# Mutating a nanobody against a putative Se/S carrier protein-like domain

The target is a putative Se/S carrier protein-like domain-containing protein from Carboxydothermus.

Target sequence: MRELVFLTFPSIHHLLQLEDILKEKSFKFQMIPLPREIRSDCGTCLLIEKEATENILTLAQKQGIPVEGVYPVTDEKKIRFYQKLFSLM

Starting nanobody, numbered sequentially rather than by an antibody scheme: QVQLVESGGGLVQAGGSLRLSCAASGYSVSDYNSGWYRQAPGKERELVAGIFAGSGYTYYADSVKGRFTISRDNAKNTVYLQMNSLKPEDTAVYYCAANKYLTPENAYWGQGTQVTVSS

The two are predicted to dock like this:
């Protein structure tokens, strides 16, 4: 039902910059280790709601925070795992 | 070595359509995030649409959602911007850009193609 997305970043510093904005604006997110199937310069990523993705990307663009990649959570075996992680907050 | 060449711009009446092309060489469009930016006279350059490497996730500015579509053809190493329902406000020079991030910093840029929408 709830679809999720991984956001990847060039560095942890950029991730933390966006995280601060998301907290201020009360967006739901989780910071998680980068899934093995995703290649990124940073070993940490953000898990967010797919529905919020365009709003969050717009915020990042306005603040000059680079986002490296956007990956929908599509692996059927892992969807429930990430949904459970996301709901713990 | 890295080169981006835009084409498909021109003069069109409001309500019309254009398709912009960005032919890339020196890199694979599947390895880099690609975007279309535009700049009207006296205004800052703005991101219009982007497509992320890997996943192919697309992103649009609010002003063009539902009217513009970004796509890529990996075999032709080309990125496209289909522009429908054009408005005079869409008049600008359109630039293709590529880098590891969807930002103007450290991007490779094309020379730009003029789009003019008359009322």
């Amino acid at each position: 039902m709830r679809e999720l997305v991984f956001l990847t970043f060039p560095s942890i510093h950029h991730l933390l910059q966006l995280e601060d904005i998301l907290k201020e604006k009360s967006f739901k997110f989780q910071m998680i280790p980068l899934p093995r199937e995703i290649r990124s310069d940073c070993g940490t990523c953000l898990l967010i709601e797919k529905e919020a993705t365009e709003n969050i990307l717009t915020l990042a663009q306005k603040q000059g925070i680079p986002v490296e990649g956007v990956y929908p959570v599509t692996d059927e075996k892992k969807i429930r795992f990430y949904q459970k992680l996301f709901s713990l907050m | 070595q890295v080169q981006l060449v835009e084409s498909g711009g021109g003069l069109v009446q409001a309500g019309g359509s254009l398709r912009l092309s960005c032919a890339a060489s020196g890199y694979s469009v599947s390895d880099y995030n690609s975007g279309w930016y535009r700049q009207a006279p006296g205004k800052e350059r703005e991101l219009v649409a982007g497509i992320f490497a890997g996943s192919g996730y697309t992103y649009y500015a609010d002003s063009v959602k539902g009217r513009f579509t970004i796509s890529r053809d990996n075999a032709k190493n080309t990125v496209y911007l289909q522009m429908n329902s054009l408005k005079p406000e869409d008049t600008a020079v359109y630039y293709c850009a590529a880098n590891k991030y969807l930002t103007p910093e450290n991007a490779y840029w094309g020379q730009g193609t003029q789009v003019t929408v008359s009322s």

All structures and effects on binding described here are computed, not measured.

## Step 1: Y57R

Against the starting design, our first baseline, the CDR2 mutation Y57R is predicted to be very harmful. The original tyrosine rests on target T53 and V70, while the arginine variant cannot be placed reliably. A flexible, charged chain is probably a poor substitute for a ring on this largely nonpolar patch.

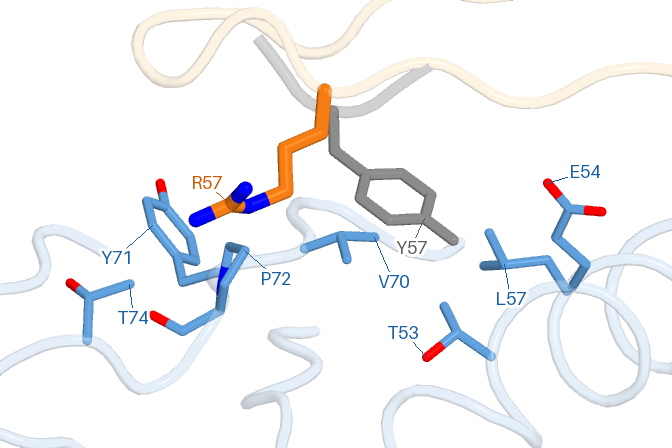
Y57R laid onto the baseline pose near target T53 and V70, with the old side chain gray, the new one orange and target residues blue. Dashes in these pictures mark polar contacts in a single prediction; some don't hold up in repeat predictions, and the text doesn't count them.

## Step 2: F52R, S55Y, Y57Q

Combining F52R, S55Y and Y57Q in CDR2 is predicted to be severely harmful, and no dependable pose emerges. In the baseline, F52 covers target L57 and V67 through V70, while S55 hydrogen-bonds to the target's V70 backbone and touches Y71. Burying arginine in place of F52 looks costly, but any of the three could be responsible.

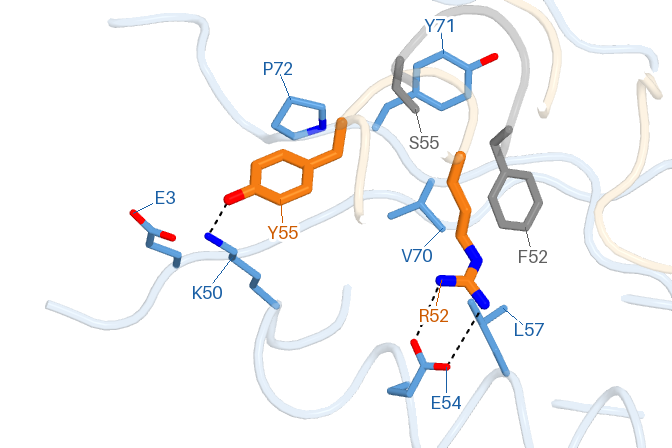
F52R and S55Y with target L57, V70 and Y71.

## Step 3: Y57F, K100R, Y101L

Y57F, with K100R and Y101L in CDR3, is expected to do great harm. The binding mode becomes uncertain. Baseline K100 only grazes target D41 and E68, whereas Y101 lies against target P10, P66 and E68. Losing that ring is a plausible cause, though it isn't tested alone.

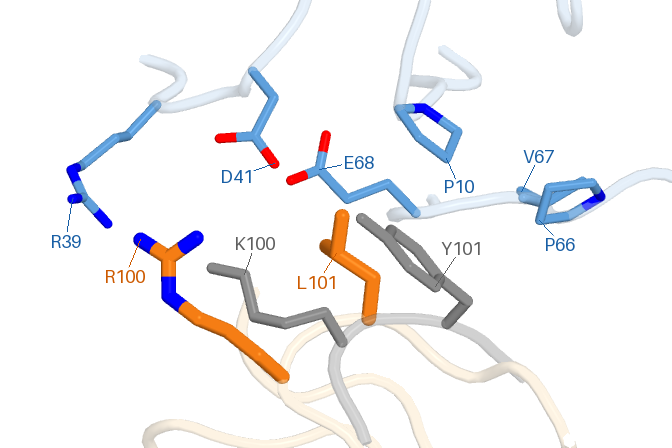
Y101L and K100R laid onto the baseline pose near target P10, D41, P66 and E68.

## Step 4: L102I

Harm is also predicted for L102I in CDR3. The leucine just brushes target Q61 and V67, so its contacts don't explain why the pose becomes unreliable. Isoleucine branches closer to the backbone, which might disturb the loop.

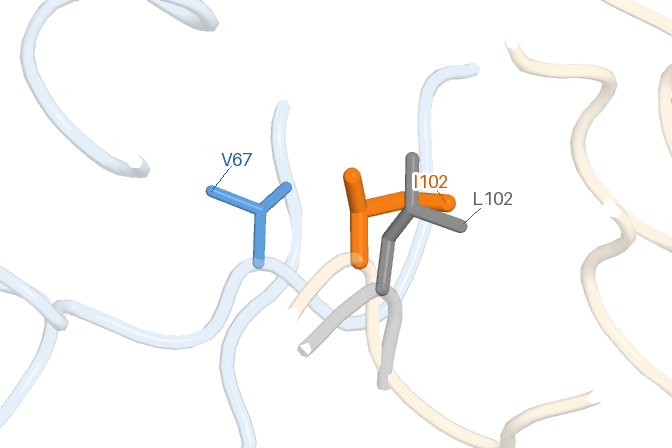
L102I beside target V67.

## Step 5: S55L, Y57F

Together, S55L and Y57F are predicted to be harmful and leave the complex poorly defined. Each removes a hydroxyl, and the serine's appears the more useful, since S55 bonds to the target's V70 backbone and leucine's side chain cannot. Their effects aren't separated here.

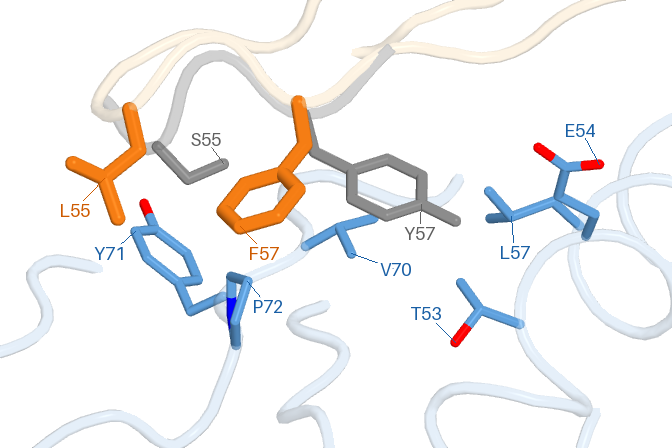
Y57F and S55L laid onto the baseline pose near target T53, V70 and Y71.

## Step 6: S55K

S55K alone is predicted to be harmful, again without a trustworthy pose. Lysine can donate hydrogen bonds, but its long chain probably overshoots the target's V70 backbone, which serine reaches at close range.

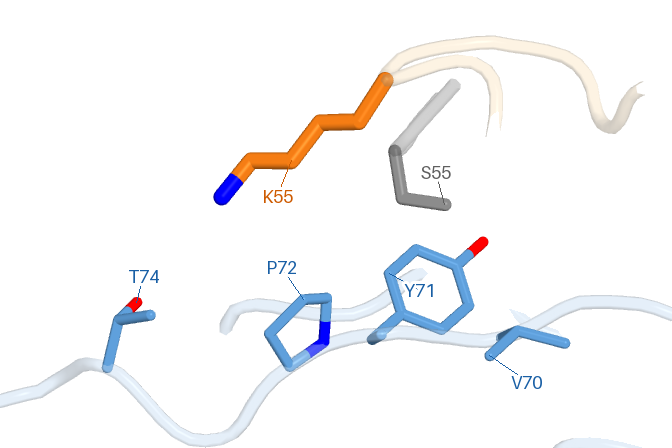
S55K with target V70, Y71 and P72.

## Step 7: N33I, S55N, Y57W

N33I in CDR1, combined with S55N and Y57W, is predicted to be very helpful. All three enter the baseline.

I33 gives up the asparagine's hydrogen bond to the target's E68 backbone and only skims V67 and E68. N55 keeps the bond to target V70, though not the contact with Y71. W57 still covers target T53 and V70 and extends to V5, K50 and P72. Elsewhere, the backbone of binder Y60 bonds to target E54, binder Y101 bonds to target D41, and binder P104 meets target G64. Broader packing with the V70 bond intact could explain the gain, but no single mutation can be credited.

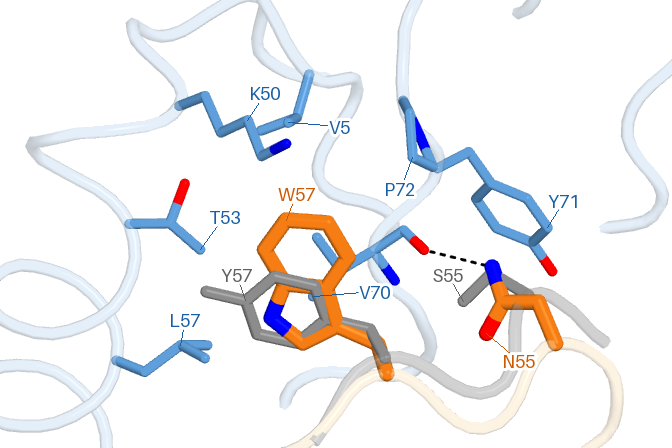
Y57W and S55N with target V5, K50, T53, V70 and P72.

## Step 8: F52Y, P104D

Pairing F52Y with the CDR3 mutation P104D is predicted to be very harmful, and no convincing pose remains. Tyrosine adds a hydroxyl where F52 fits against target L57 and the strand around G69. Aspartate replaces a rigid proline, which sits against target Q61 and G64, with a charge. Either could be the problem.

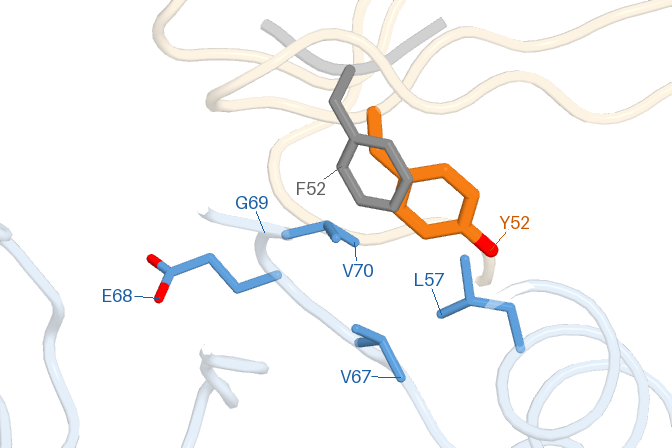
F52Y with target L57 and V67 through V70.

## Step 9: Y59R

The prediction for Y59R in CDR2 is harmless but no better, so the baseline keeps tyrosine. Y59 lies on target L57 and T58 and hydrogen-bonds to T58. Arginine retains the L57 contact and forms a salt bridge with target E54.

Binder N55 and L102 gain some packing, but binder L47 leaves target Q61, binder F52 leaves target V67, and the bond from binder Y60 to target E54 disappears. It looks like an even trade.

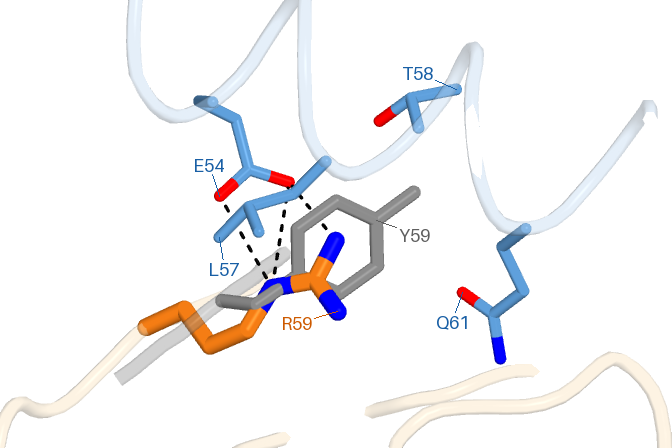
Y59R with target E54, L57 and T58.

## Step 10: Y59L, T103Y

Severe harm is predicted when Y59L joins T103Y in CDR3, and the pose is uncertain. Leucine can make neither tyrosine's bond to target T58 nor arginine's salt bridge. A large ring may also crowd the spot where T103 touches target P66.

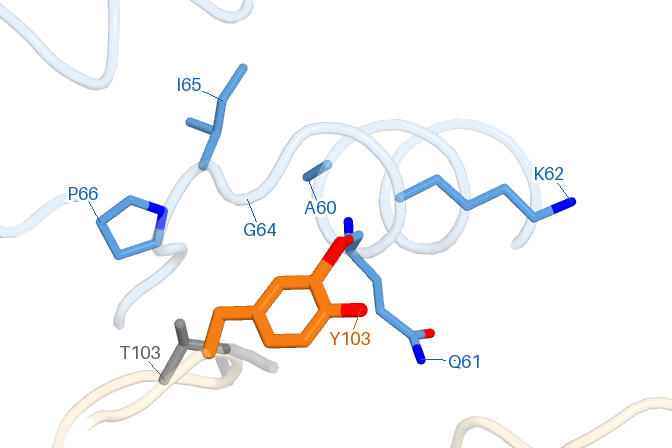
T103Y near target Q61, G64, I65 and P66.

## Step 11: Y101F

Y101F is predicted to be helpful and joins the baseline. The ring stays on target P10, P66 and E68, while the hydrogen bond to target D41 goes, as does binder P104's contact with target G64.

Lost contacts don't explain an improvement. Possibly the hydroxyl costs more to strip of water than its bond repays, and a plain ring better suits the two prolines.

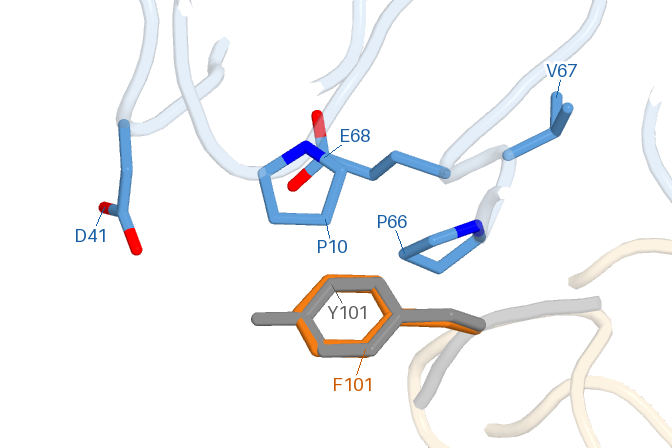
Y101F with target P10, D41, P66 and E68.

## Step 12: Y59L, K100S

Y59L with K100S is expected to be strongly harmful, and the variant has no reliable placement. K100 hardly reaches target E68, whereas Y59 contacts target E54, L57 and T58. Suspicion falls on the loss of a polar tip at binder position 59, although Y59L is never tested alone.

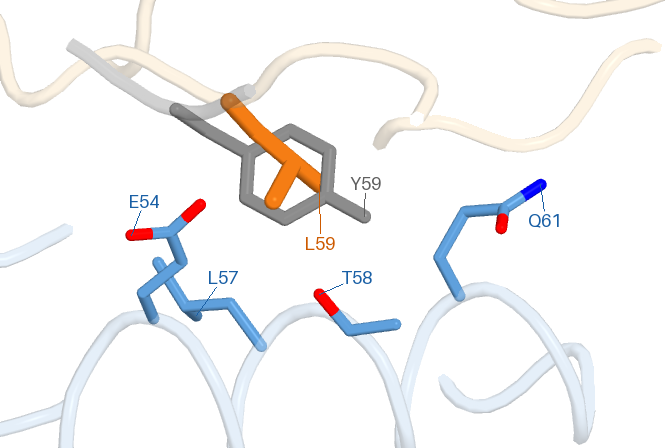
Y59L with target E54, L57 and T58.

## Step 13: L102F

On its own, L102F is predicted to be harmless, with no real gain, and the baseline stays put. Both residues form a backbone-to-backbone hydrogen bond with target V67. Phenylalanine adds packing on target L57, Q61 and V67, and binder P104 settles against Q61. However, binder F52 loses V67, so the rings may partly compete for one surface.

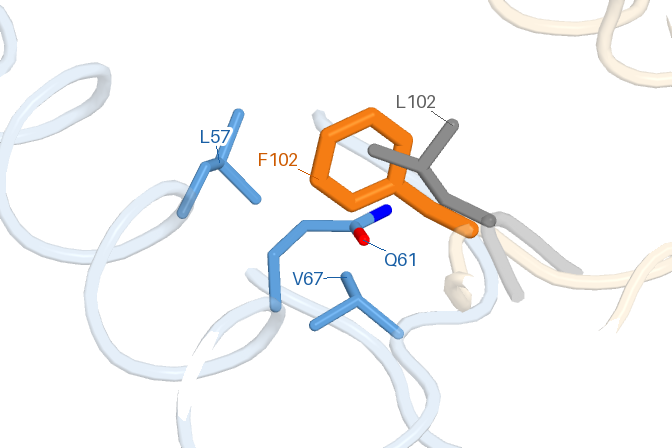
L102F with target L57, Q61 and V67.

## Step 14: N55H, F101M, L102T

The triple mutation N55H, F101M and L102T is predicted to be very harmful and yields no credible pose. Histidine may fit the target's V70 backbone less well than asparagine, and methionine removes the flat ring from target P10 and P66. Threonine branches early, like the isoleucine in step 4, and might strain the backbone bond to target V67. The blame can't be divided.

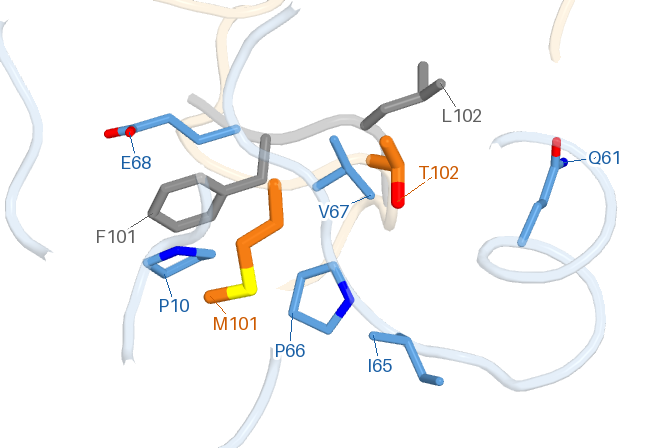
F101M and L102T with target P10, P66, V67 and E68.

## Step 15: W57L, L102W

W57L plus L102W comes out as harmful in the prediction. W102 keeps the backbone bond to target V67, packs against target L57, Q61 and V67, and adds a hydrogen bond to that leucine's backbone. Meanwhile, the new leucine at binder position 57 holds only target V70. Binder F52 and K65 also lose packing on target V67 and E54, respectively. These losses seem to outweigh the gains.

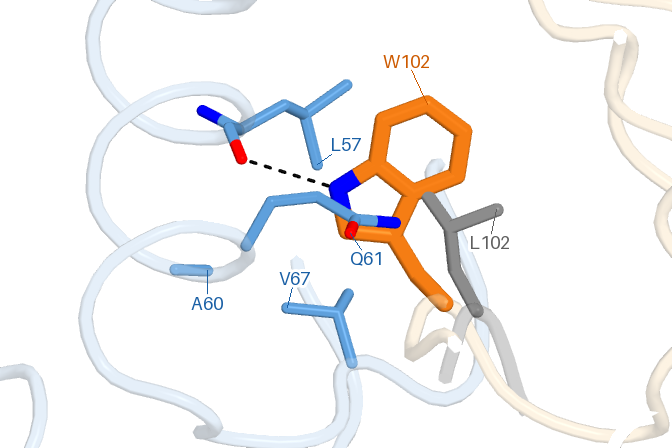
L102W with target L57, Q61 and V67.

## Step 16: W57Y, L102F

W57Y combined with L102F is predicted to be helpful, and both are carried forward. The restored Y57 covers target T53, V70 and P72, giving up V5 and K50. F102 sits on target L57, Q61 and V67 and keeps its backbone bond. Binder F52 and Y59 lose packing on target V67 and T58, respectively, and binder D62 approaches the like-charged target E54.

Since L102F alone is neutral, tyrosine appears to suit position 57 better than tryptophan, at least alongside F102. The contacts don't show why.

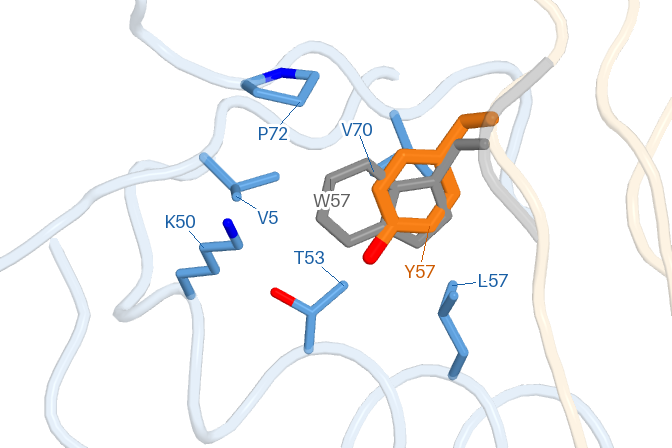
W57Y with target V5, K50, T53, V70 and P72.

## Step 17: F52I, Y57F, T103K

Making F52I, Y57F and T103K together is predicted to be very harmful, with the pose left in doubt. Isoleucine lacks the broad face that F52 lays on target L57 and E68 through V70, and lysine brings a charge beside target P66. Every variant containing F57 fares badly, but always with other mutations, so the value of the tyrosine hydroxyl is unresolved.

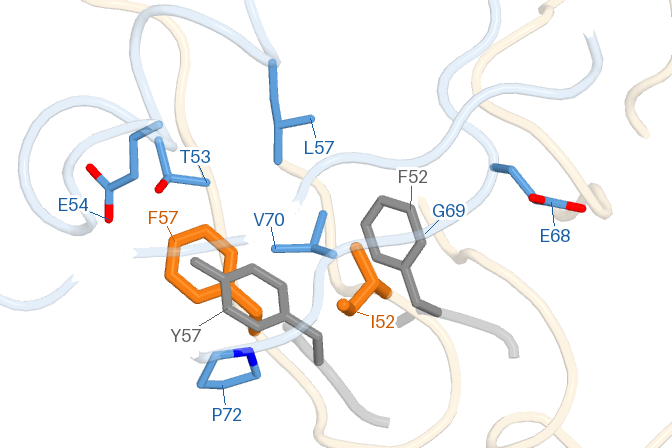
Y57F and F52I with target T53, L57, G69, V70 and P72.

## Step 18: N55T, P104I

N55T and P104I are jointly predicted to be harmful. T55 preserves the bond to target V70 and adds contact with Y71, while binder Y57 trades target P72 for L57. P104 only skims target Q61, and I104 makes no lasting contact. The cost may come from the shift in CDR2 or from losing proline's hold on the shape of CDR3.

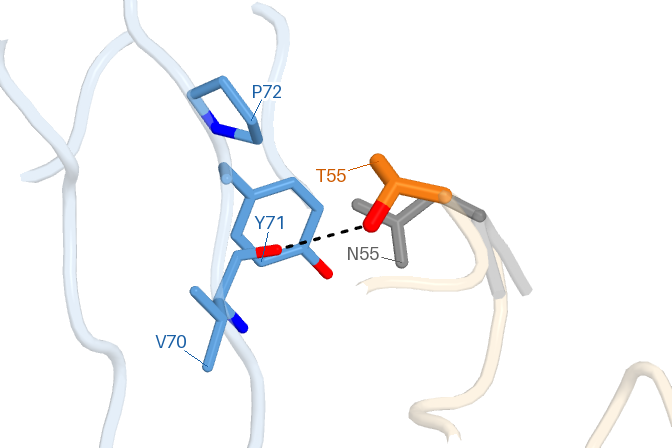
N55T with target V70, Y71 and P72.

## Step 19: N55F

A strongly harmful effect is predicted for N55F. Phenylalanine cannot make the hydrogen bond to the target's V70 backbone and instead leans on target P72. Binder Y57 loses that proline and picks up target L57, while binder Y59 regains packing on target T58. This packing apparently cannot replace the bond.

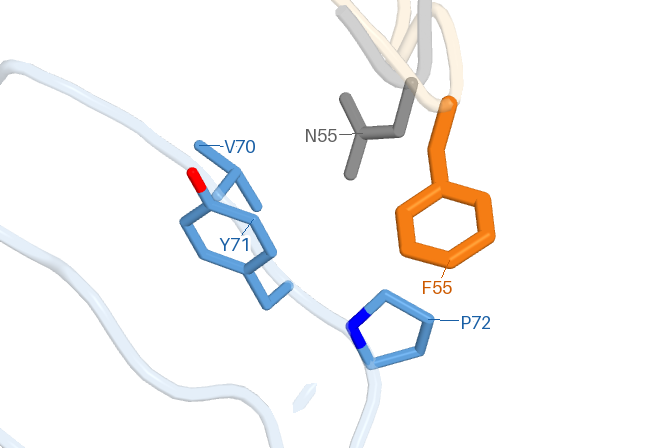
N55F with target V70, Y71 and P72.

## The resulting design

The best design is the step 16 baseline, which differs from the start by N33I, S55N, Y101F and L102F. It is predicted to bind much better, with a confidently modelled interface.

Final sequence: QVQLVESGGGLVQAGGSLRLSCAASGYSVSDYISGWYRQAPGKERELVAGIFAGNGYTYYADSVKGRFTISRDNAKNTVYLQMNSLKPEDTAVYYCAANKFFTPENAYWGQGTQVTVSS

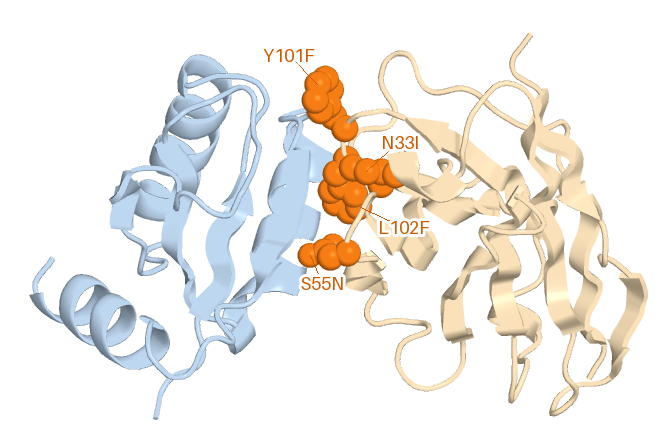
The whole final complex, with the target pale blue, the binder pale orange and side chains that differ from the start as orange spheres.

## What this target wants

The predictions favor aromatic packing around the target's V67 to P72 stretch and the neighboring helix, held by hydrogen bonds to the target backbone.

In CDR2, they favor phenylalanine at 52, over target L57 and E68 through V70, and tyrosine at 57, over target T53, V70 and P72, with tryptophan also workable. Position 55 wants a small polar side chain, such as asparagine, that bonds to the target's V70 backbone. Position 59 takes tyrosine or arginine, both of which cover target L57 and offer a polar tip to T58 or E54. Framework residues add support, with L47 on target Q61 and both Y60 and K65 engaging target E54.

In CDR3, the predictions favor phenylalanine at 101, against target P10, P66 and E68. Position 102 suits leucine or phenylalanine, with its backbone bonded to target V67.

The clearest changes to avoid are lysine or phenylalanine at 55, arginine at 57 and isoleucine at 102. Replacing F52, T103 or P104, or putting leucine at 59, also looks unfavorable, though that evidence comes only from combinations. Extra contacts alone are a poor guide, since both of the last two improvements give some up.